Changing a minibinder against CutA, one candidate at a time

The target is the divalent-cation tolerance protein CutA from Verrucomicrobiota.

Target sequence: MKLALTTFATQEEAAAVVRQLLEERVIACGTILPPARSLYVWHGKVEDSTESVVLLKTGASRLDDLRERLLALHPYDTPEFVVLDPETASPAYLAWVRQSCGE

Starting binder sequence: GERRRRERAELRALIQEVFDELVEANRAFRARKARLSSEEARFQLSKEKRALFRKAFRFIMEARDPDYDFEEAKRNLKAILREIRRRIRELQQ

This is the structural model for those sequences.
């Protein structure tokens, strides 16, 4: 399985896209974290934005499909899409993730 | 019952149409941005895309709420579909 981090401007936008990705079976789960502050430098200034971080869980074979669909549906031009590779997962949980994505 | 099931099916179909058109709109926005030399114009176009997507996602969320009025949800989804399609045509000109 793979994890992917992405970020939306609002909880509502995150939920809309996560629900669509679930219906397309390119993810098993999308956890929308509470609103967070993102601080970063942009054009020489420190920006301070409220954003919604999302943790996506998918089968390894669906990662390319997930990337394509997320980029196509995302309001940002260059959305965050950071893949994390779990060292391990319990066998039952891994089986559930794989089945949820059609693996 | 039966009426409610038909209503939910109709809204699901409209929601899918909206997502399909948002994908096409994203493509059209990216193509138009690639033709712009002004950073201000590209920034304005990015703002317009975000606003359009935010509006569409609000109507989708309302339509997925079982307590939201069916006729209003249907009207809003059809209105945003027309708006997205109009914007795609404008971007492609």
């Amino acid at each position: 399985m793979k994890l992917a981090l992405t970020t939306f401007a609002t909880q509502e936008e995150a939920a809309a896209v996560v629900r669509q990705l679930l219906e397309e079976r390119v993810i098993a789960c999308g956890t929308i974290l509470p609103p967070a502050r993102s601080l970063y430098v942009w054009h020489g200034k420190v920006e301070d934005s409220t954003e919604s971080v999302v943790l996506l869980k998918t089968g390894a074979s669906r990662l390319d499909d997930l990337r394509e669909r997320l980029l196509a549906l995302h309001p940002y031009d260059t959305p965050e899409f950071v893949v994390l590779d779990p060292e391990t997962a319990s066998p039952a949980y891994l089986a559930w993730v794989r089945q949820s994505c059609g693996e | 019952g039966e009426r409610r099931r038909r209503e939910r099916a109709e809204l699901r179909a409209l929601i899918q149409e909206v997502f399909d058109e948002l994908v096409e709109a994203n493509r059209a926005f990216r193509a138009r941005k690639a033709r712009l030399s002004s950073e201000e114009a590209r920034f304005q176009l990015s703002k317009e895309k975000r606003a359009l997507f935010r509006k569409a996602f609000r109507f989708i969320m309302e339509a997925r709420d079982p307590d939201y009025d069916f006729e209003e949800a249907k009207r809003n989804l059809k209105a945003i579909l027309r708006e997205i399609r109009r914007r795609i045509r404008e971007l492609q000109q």

All structures and binding outcomes described here are computed, not measured.

The first candidate changes the starting binder with Glu39Leu, Lys49Met and Phe53Tyr, and is predicted to bind much more weakly. No reliable bound arrangement emerges. In the starting design, all three sit on the second helix: Glu39 only grazes the target, Phe53 rests on target Leu73, His74 and Pro75, and Lys49 hydrogen-bonds to the backbone of the target's 74–76 loop and forms a salt bridge with Asp77. Methionine cannot supply those polar links, but no single change can be blamed. The starting binder remains the working design.

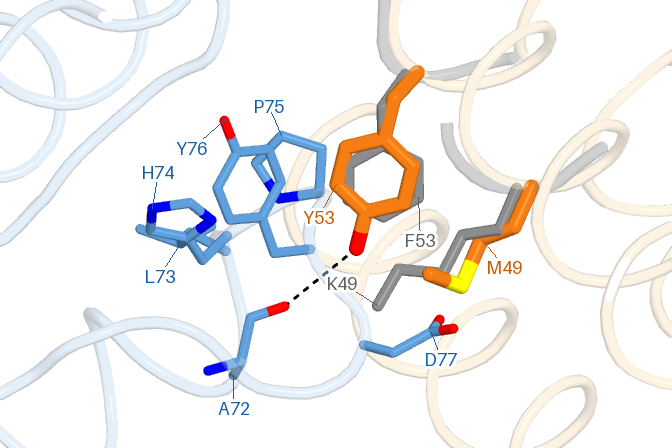
Phe53Tyr and Lys49Met beside target residues Ala72 to Asp77, with old side chains gray, new ones orange and target residues blue. The close-ups each come from a single predicted structure, whose polar contacts are dashed; a bond that most other predictions lack is treated as absent in the text.

Pairing Arg8Glu with Phe53Tyr leaves predicted binding about the same, and neither is kept. Binder position 8 has no lasting target contact either way. Tyr53 preserves the ring's packing and adds a hydrogen bond to the backbone of target Ala72, while binder Asn26 loses its bonds to the same stretch. The gain and loss may cancel.

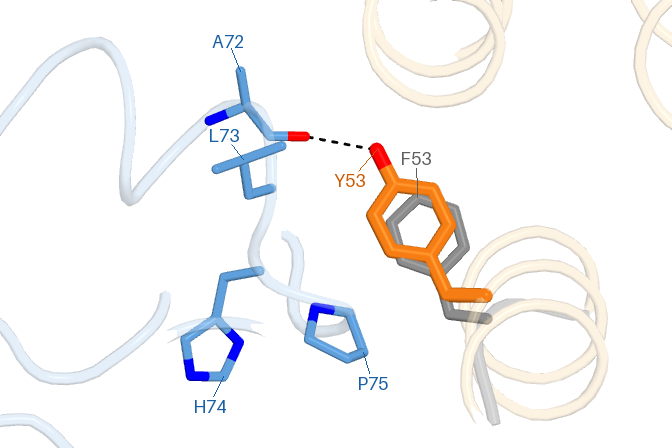
Phe53Tyr with target Ala72, Leu73, His74 and Pro75.

Asn26Leu, alone, is predicted to impair binding severely, with no dependable bound structure. On the binder's first helix, Asn26 hydrogen-bonds to the backbone of target Leu71 and Ala72, near the end of a helix. Backbone carbonyls in such places often need a hydrogen-bond donor. Leucine is similar in size but cannot donate, which probably explains the loss.

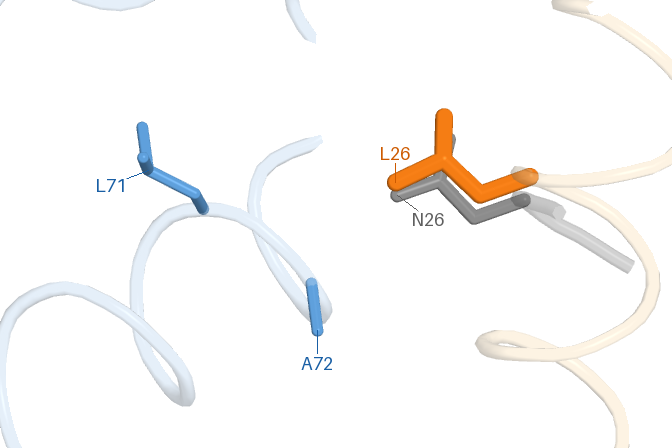
Asn26Leu beside target Leu71 and Ala72.

With Phe57Trp, the binder is expected to be a much weaker binder. Phe57, on the second helix, lies against target Glu13, Ala16, Val17 and Pro75. Tryptophan keeps Ala16 and Val17 but trades the others for Gln20 and Leu73, including a backbone hydrogen bond to the latter. Binder Gln16 and Asn26 each lose a hydrogen bond. The larger ring seems to fit differently enough to disturb the first helix.

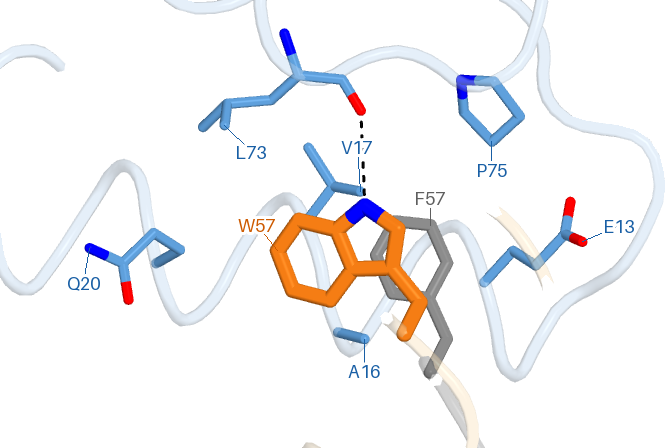
Phe57Trp among target Glu13, Ala16, Val17, Gln20, Leu73 and Pro75.

The combination of Asn26His, Ser46Ala and Ala51Glu is predicted to diminish binding. His26 packs against target Ala72 and keeps the backbone bond to Leu71, but loses the one to Ala72. Ala46 touches target Asp77 without serine's hydrogen bond, and binder Lys49 loses its salt bridge there too. Position 51 stays clear of the target. The thinner polar network is a plausible cause.

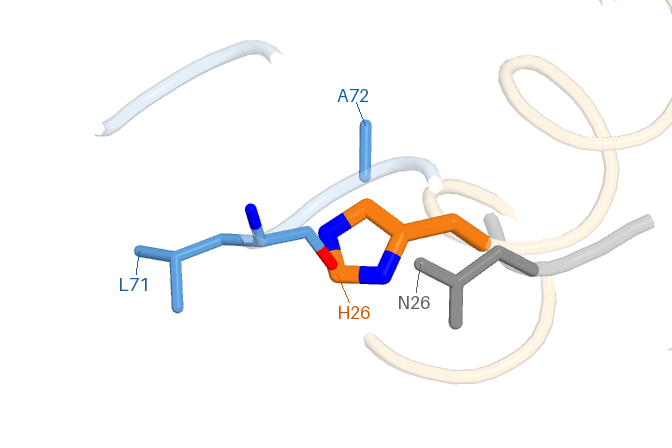
Asn26His next to target Leu71 and Ala72.

A candidate carrying Lys49Glu, Phe53Tyr and Phe57Met is predicted to bind far more weakly, and the model finds no convincing placement for it. Glu49 would put a negative charge where lysine pairs with target Asp77, and Met57 replaces a flat ring with a flexible chain. Either could hurt, whereas Tyr53 has been tolerated in another combination.

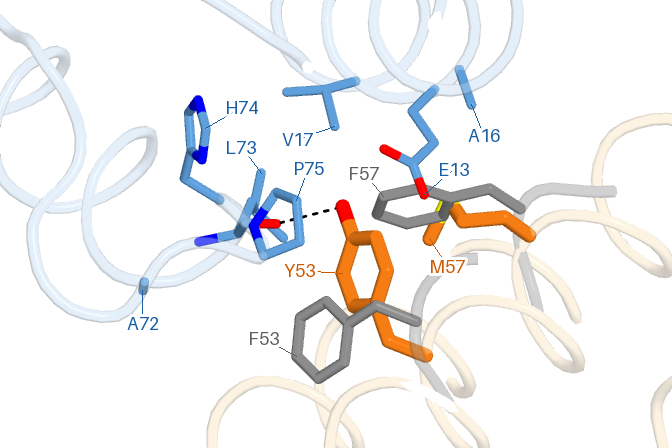
Phe53Tyr and Phe57Met with target Glu13, Ala16, Val17 and Ala72 to Pro75.

Together, Phe19Asn and Phe57Lys are predicted to impair binding greatly. Again the bound structure is uncertain. Phe19, on the binder's first helix, normally covers target Gln20 and Leu73, near the patch under Phe57. Polar or charged replacements would probably cover this largely hydrophobic surface poorly, and burying them costs favorable interactions with water.

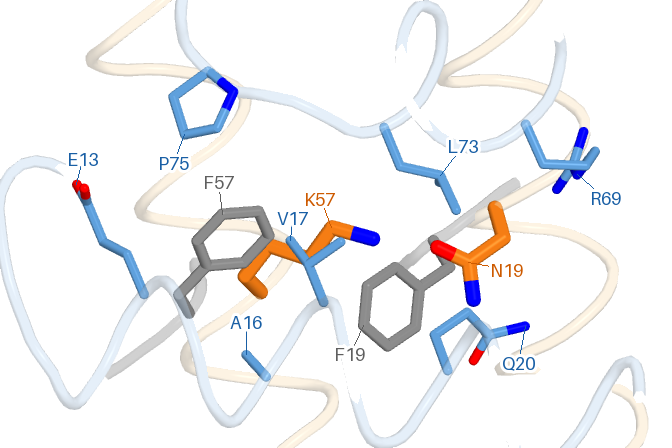
Phe57Lys and Phe19Asn with target Glu13, Ala16, Val17, Gln20, Arg69, Leu73 and Pro75.

Phe19His, Lys49Ala and Phe53Gln give what is expected to be a far weaker binder. With no trustworthy complex to inspect, only the old contacts offer clues: both phenylalanines lean on target Leu73, and Lys49 holds the adjoining loop. This candidate makes both ring positions more polar and removes the lysine's reach and charge.

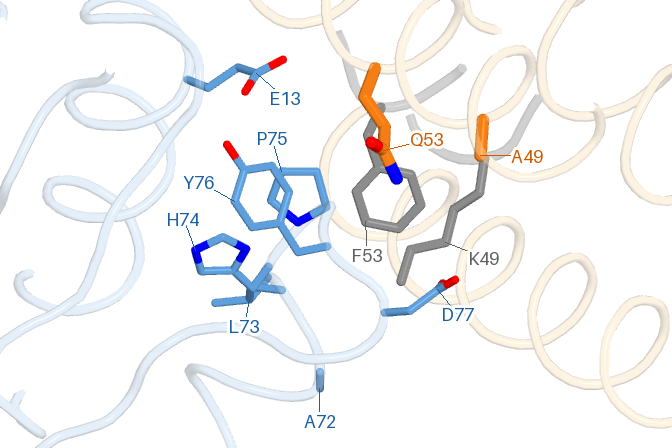
Phe53Gln and Lys49Ala with target Glu13 and Ala72 to Asp77.

The single change Val23Ala is predicted to improve binding. Val23, on the first helix, presses against target Ala72 and Leu73, whereas alanine only brushes them and Arg69. Binder Asp20 gains a salt bridge with target Arg69, though it also nears the like-charged Glu24. Binder Gln16 gains a hydrogen bond to that glutamate, and Arg64 loses its salt bridge with target Glu23. A smaller, helix-favoring residue may let the first helix settle more comfortably. This becomes the working design.

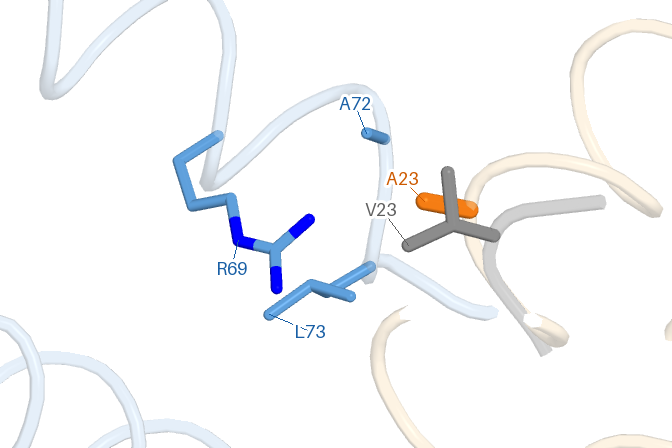
Val23Ala facing target Arg69, Ala72 and Leu73.

Adding Gln16Asn and Arg64Tyr is predicted to boost binding further. Asn16 keeps the hydrogen bond to target Gln20 and gives up the one to Glu24. Tyr64, on the second helix, loses arginine's bonds to target Ala16 and Gln20 but still lies against Arg19, where a neutral ring may be a better neighbor than another positive charge. Binder Arg12, Phe19 and Met61 gain packing on target Glu23, Ala16 and Ala15, respectively. The credit cannot be divided, and both changes join the working design.

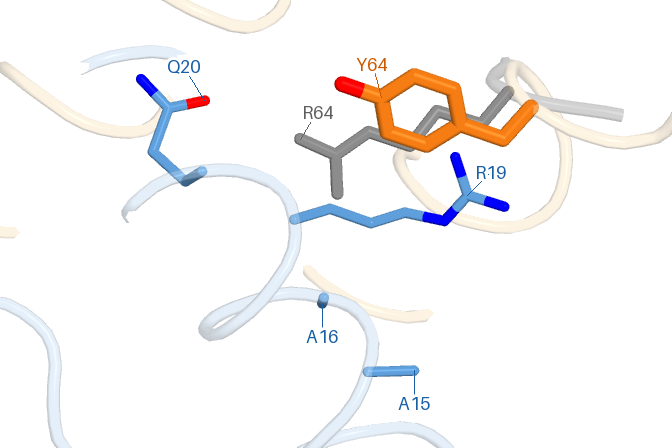
Arg64Tyr with target Ala15, Ala16, Arg19 and Gln20.

Next come Ile15Thr, Phe53Met and Met61Tyr, which are predicted to diminish binding sharply. Thr15 loses a faint contact with target Gln20, and Met53 touches the same residues as phenylalanine. Met61 spans target Glu12, Ala15, Ala16 and Arg19, but tyrosine reaches only the first two. Binder Arg12 loses its salt bridge, and Lys49 loses part of its hold on the loop. The damage appears spread across the interface.

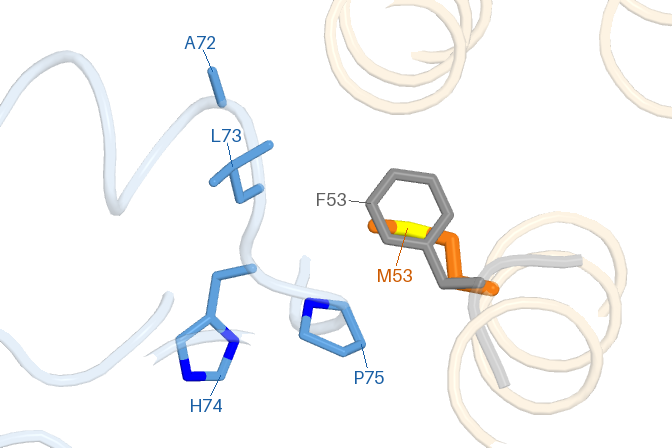
Phe53Met against target Ala72, Leu73, His74 and Pro75.

With Phe19Ile and Asn26Asp, the design is predicted to bind much more weakly. Ile19 retains target Gln20 but no longer reaches Ala16 or Leu73. Asp26 still touches target Ala72 but loses both backbone hydrogen bonds, as expected for a carboxylate that cannot donate them. New contacts from binder Arg30 to target Asp77 evidently do not compensate.

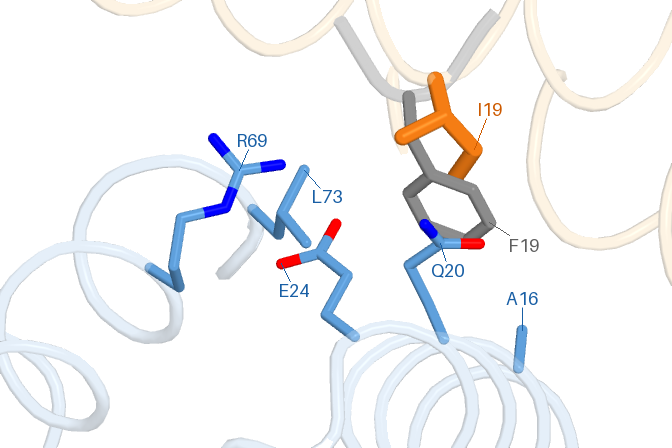
Phe19Ile with target Ala16, Gln20, Glu24, Arg69 and Leu73.

Arg12Lys with Lys49Met makes little difference to predicted binding, so the working design stays. Lys12 gives up arginine's hydrogen bond to target Gln20 and salt bridge with Glu23. Met49 packs on target Pro75 but makes no polar links. Meanwhile, binder Asn26 and Arg30 form new hydrogen bonds to the loop's backbone, perhaps offsetting the losses. Lysine at 49 is thus replaceable in at least this setting.

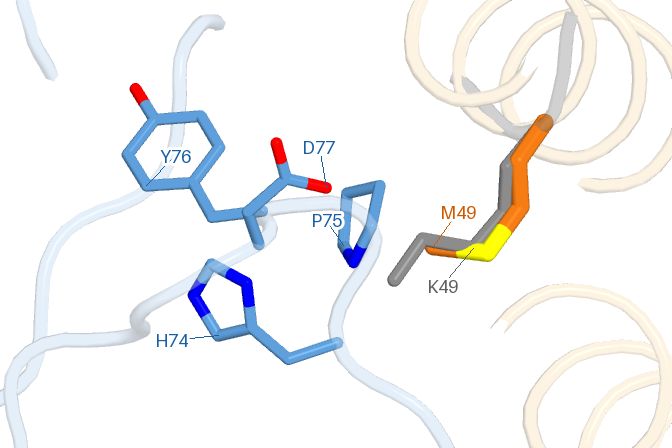
Lys49Met beside target His74, Pro75, Tyr76 and Asp77.

The candidate with Leu22Ile and Arg54Gln is expected to bind about as well as the working design, and is set aside. Ile22 exchanges a light touch on target Ala72 for packing on Leu73. Gln54 replaces the salt bridge to target Glu13 with a hydrogen bond, suggesting that a neutral polar partner can serve here.

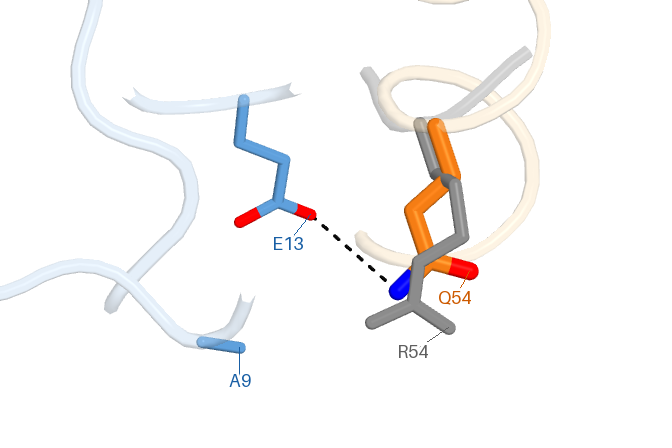
Arg54Gln near target Ala9 and Glu13.

Combining Asp20Ser, Arg58His and Ile60Val yields what is expected to be a stronger binder. Ser20 loses the salt bridge with target Arg69. On the second helix, Arg58 hardly meets target Glu12, but histidine both packs against it and hydrogen-bonds to it. Val60 just reaches target Ala16, and binder Arg54 adds packing on Glu13. A closer fit along this target helix may explain the gain, though no change is isolated. All three enter the working design.

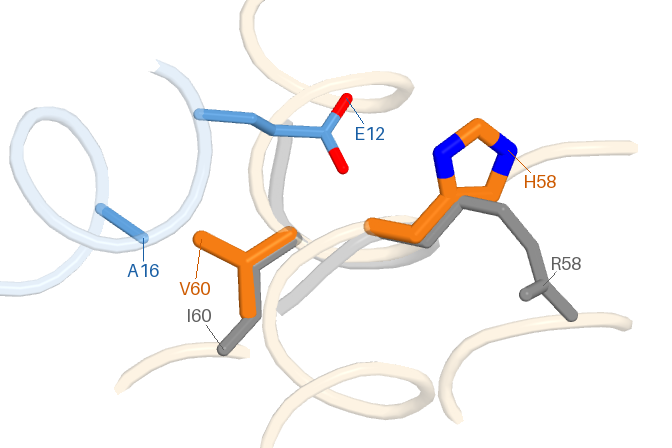
Arg58His and Ile60Val with target Glu12 and Ala16.

Phe19Val, Arg50Leu and Phe57His are predicted to impair binding. The smaller Val19 loses target Ala16, while Leu50 packs on target Pro75 and Tyr76 as arginine does. His57 keeps phenylalanine's partners and adds a backbone bond to target Leu73. However, binder Asn16 and Asn26 lose their hydrogen bonds, so the first helix may be less well seated.

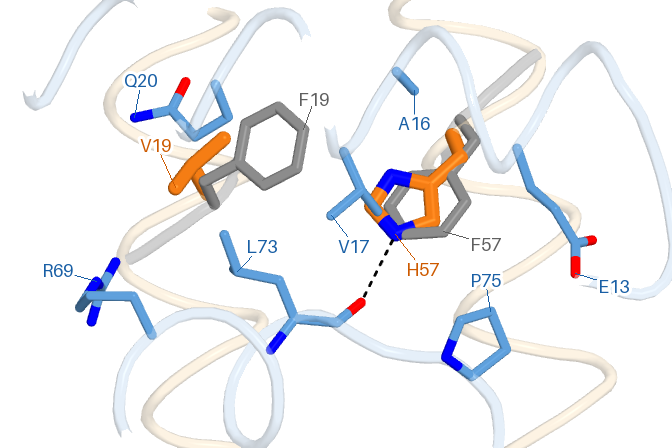
Phe57His and Phe19Val with target Glu13, Ala16, Val17, Gln20, Arg69, Leu73 and Pro75.

Predicted binding is essentially unchanged by Ser20Ala, Arg30Lys and Met61Glu, which are not adopted. Neither Ala20 nor Lys30 holds a steady contact, and their predecessors offer little. Glu61 preserves methionine's packing and adds a salt bridge with target Arg19 and a backbone bond to Ala16. The cost of taking a charge out of water may absorb that benefit.

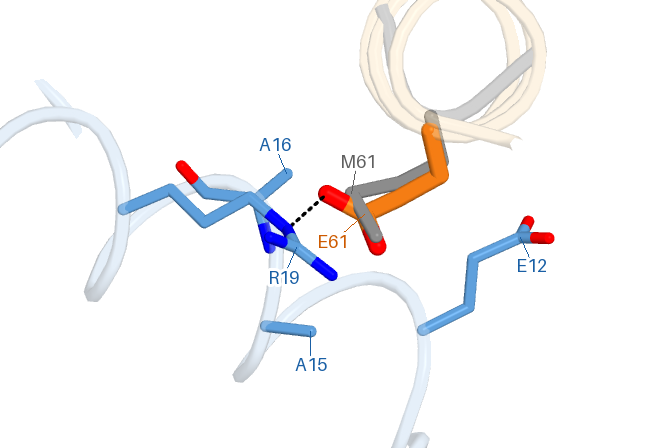
Met61Glu with target Glu12, Ala15, Ala16 and Arg19.

A binder bearing Arg12Glu, Lys33Gly and Lys49Ala is predicted to bind more weakly. Glu12 loses arginine's links to target Gln20 and Glu23. Removing the two lysines eliminates their salt bridges with target Asp77, and binder Ser46 also lets go of it. Stripping positive charge from opposite these acidic residues probably matters, and glycine may also loosen the helix.

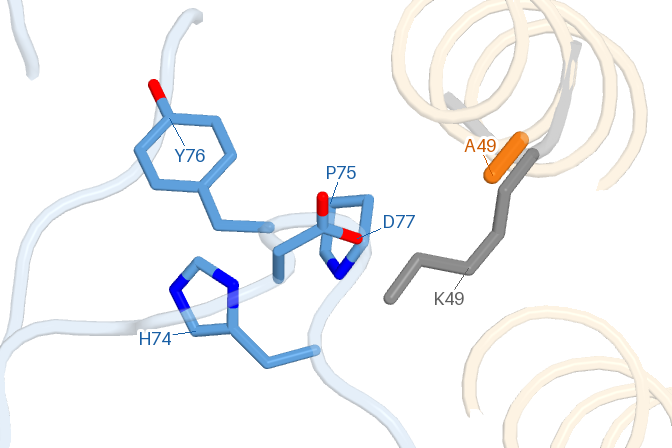
Lys49Ala beside target His74, Pro75, Tyr76 and Asp77.

Leu22Phe with Phe57Leu is predicted to diminish binding greatly. Phe22 gains packing on target Leu73, and Leu57 touches the same residues as the old ring. Binder Phe19 loses target Ala16 and Asn26 loses its packing on Ala72, but these modest shifts do not readily explain so large a drop.

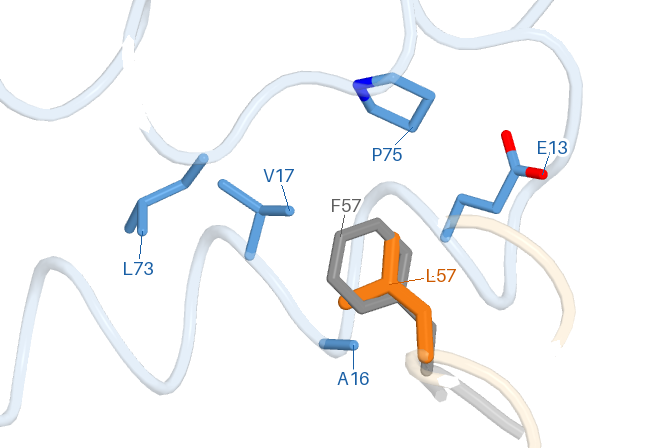
Phe57Leu among target Glu13, Ala16, Val17, Leu73 and Pro75.

The best design overall carries Gln16Asn, Asp20Ser, Val23Ala, Arg58His, Ile60Val and Arg64Tyr. It is predicted to bind far more tightly than the starting binder, with a confidently modelled interface.

Final binder sequence: GERRRRERAELRALINEVFSELAEANRAFRARKARLSSEEARFQLSKEKRALFRKAFHFVMEAYDPDYDFEEAKRNLKAILREIRRRIRELQQ

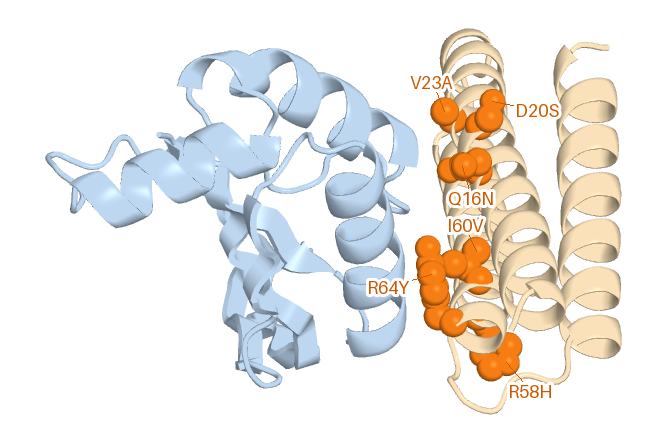
The whole final complex, with the target pale blue, the binder pale orange and side chains that differ from the start as orange spheres.

Against CutA, the predictions favor a core of phenylalanines at binder positions 19, 53 and 57, covering target Ala16, Val17, Leu73 and Pro75. Tyrosine can be tolerated at 53, but every candidate replacing Phe19 or Phe57 fares worse, although only Phe57Trp is tested alone. They also favor asparagine at 26, bonding to the backbone of target Leu71 and Ala72, and a small alanine at 23.

Around that core, the favored binder offers Lys33, Ser46 and Lys49 to target Asp77, Arg12 to Glu23, Asn16 to Gln20, and hydrogen-bond donors at 54 and 58 to Glu13 and Glu12. Arg50 packs on the target loop, a flexible chain at 61 spans the target helix, and Tyr64 lies against target Arg19. The predictions argue against resizing the ring at 57, making the core polar, losing the donor at 26, or removing several positive charges at once.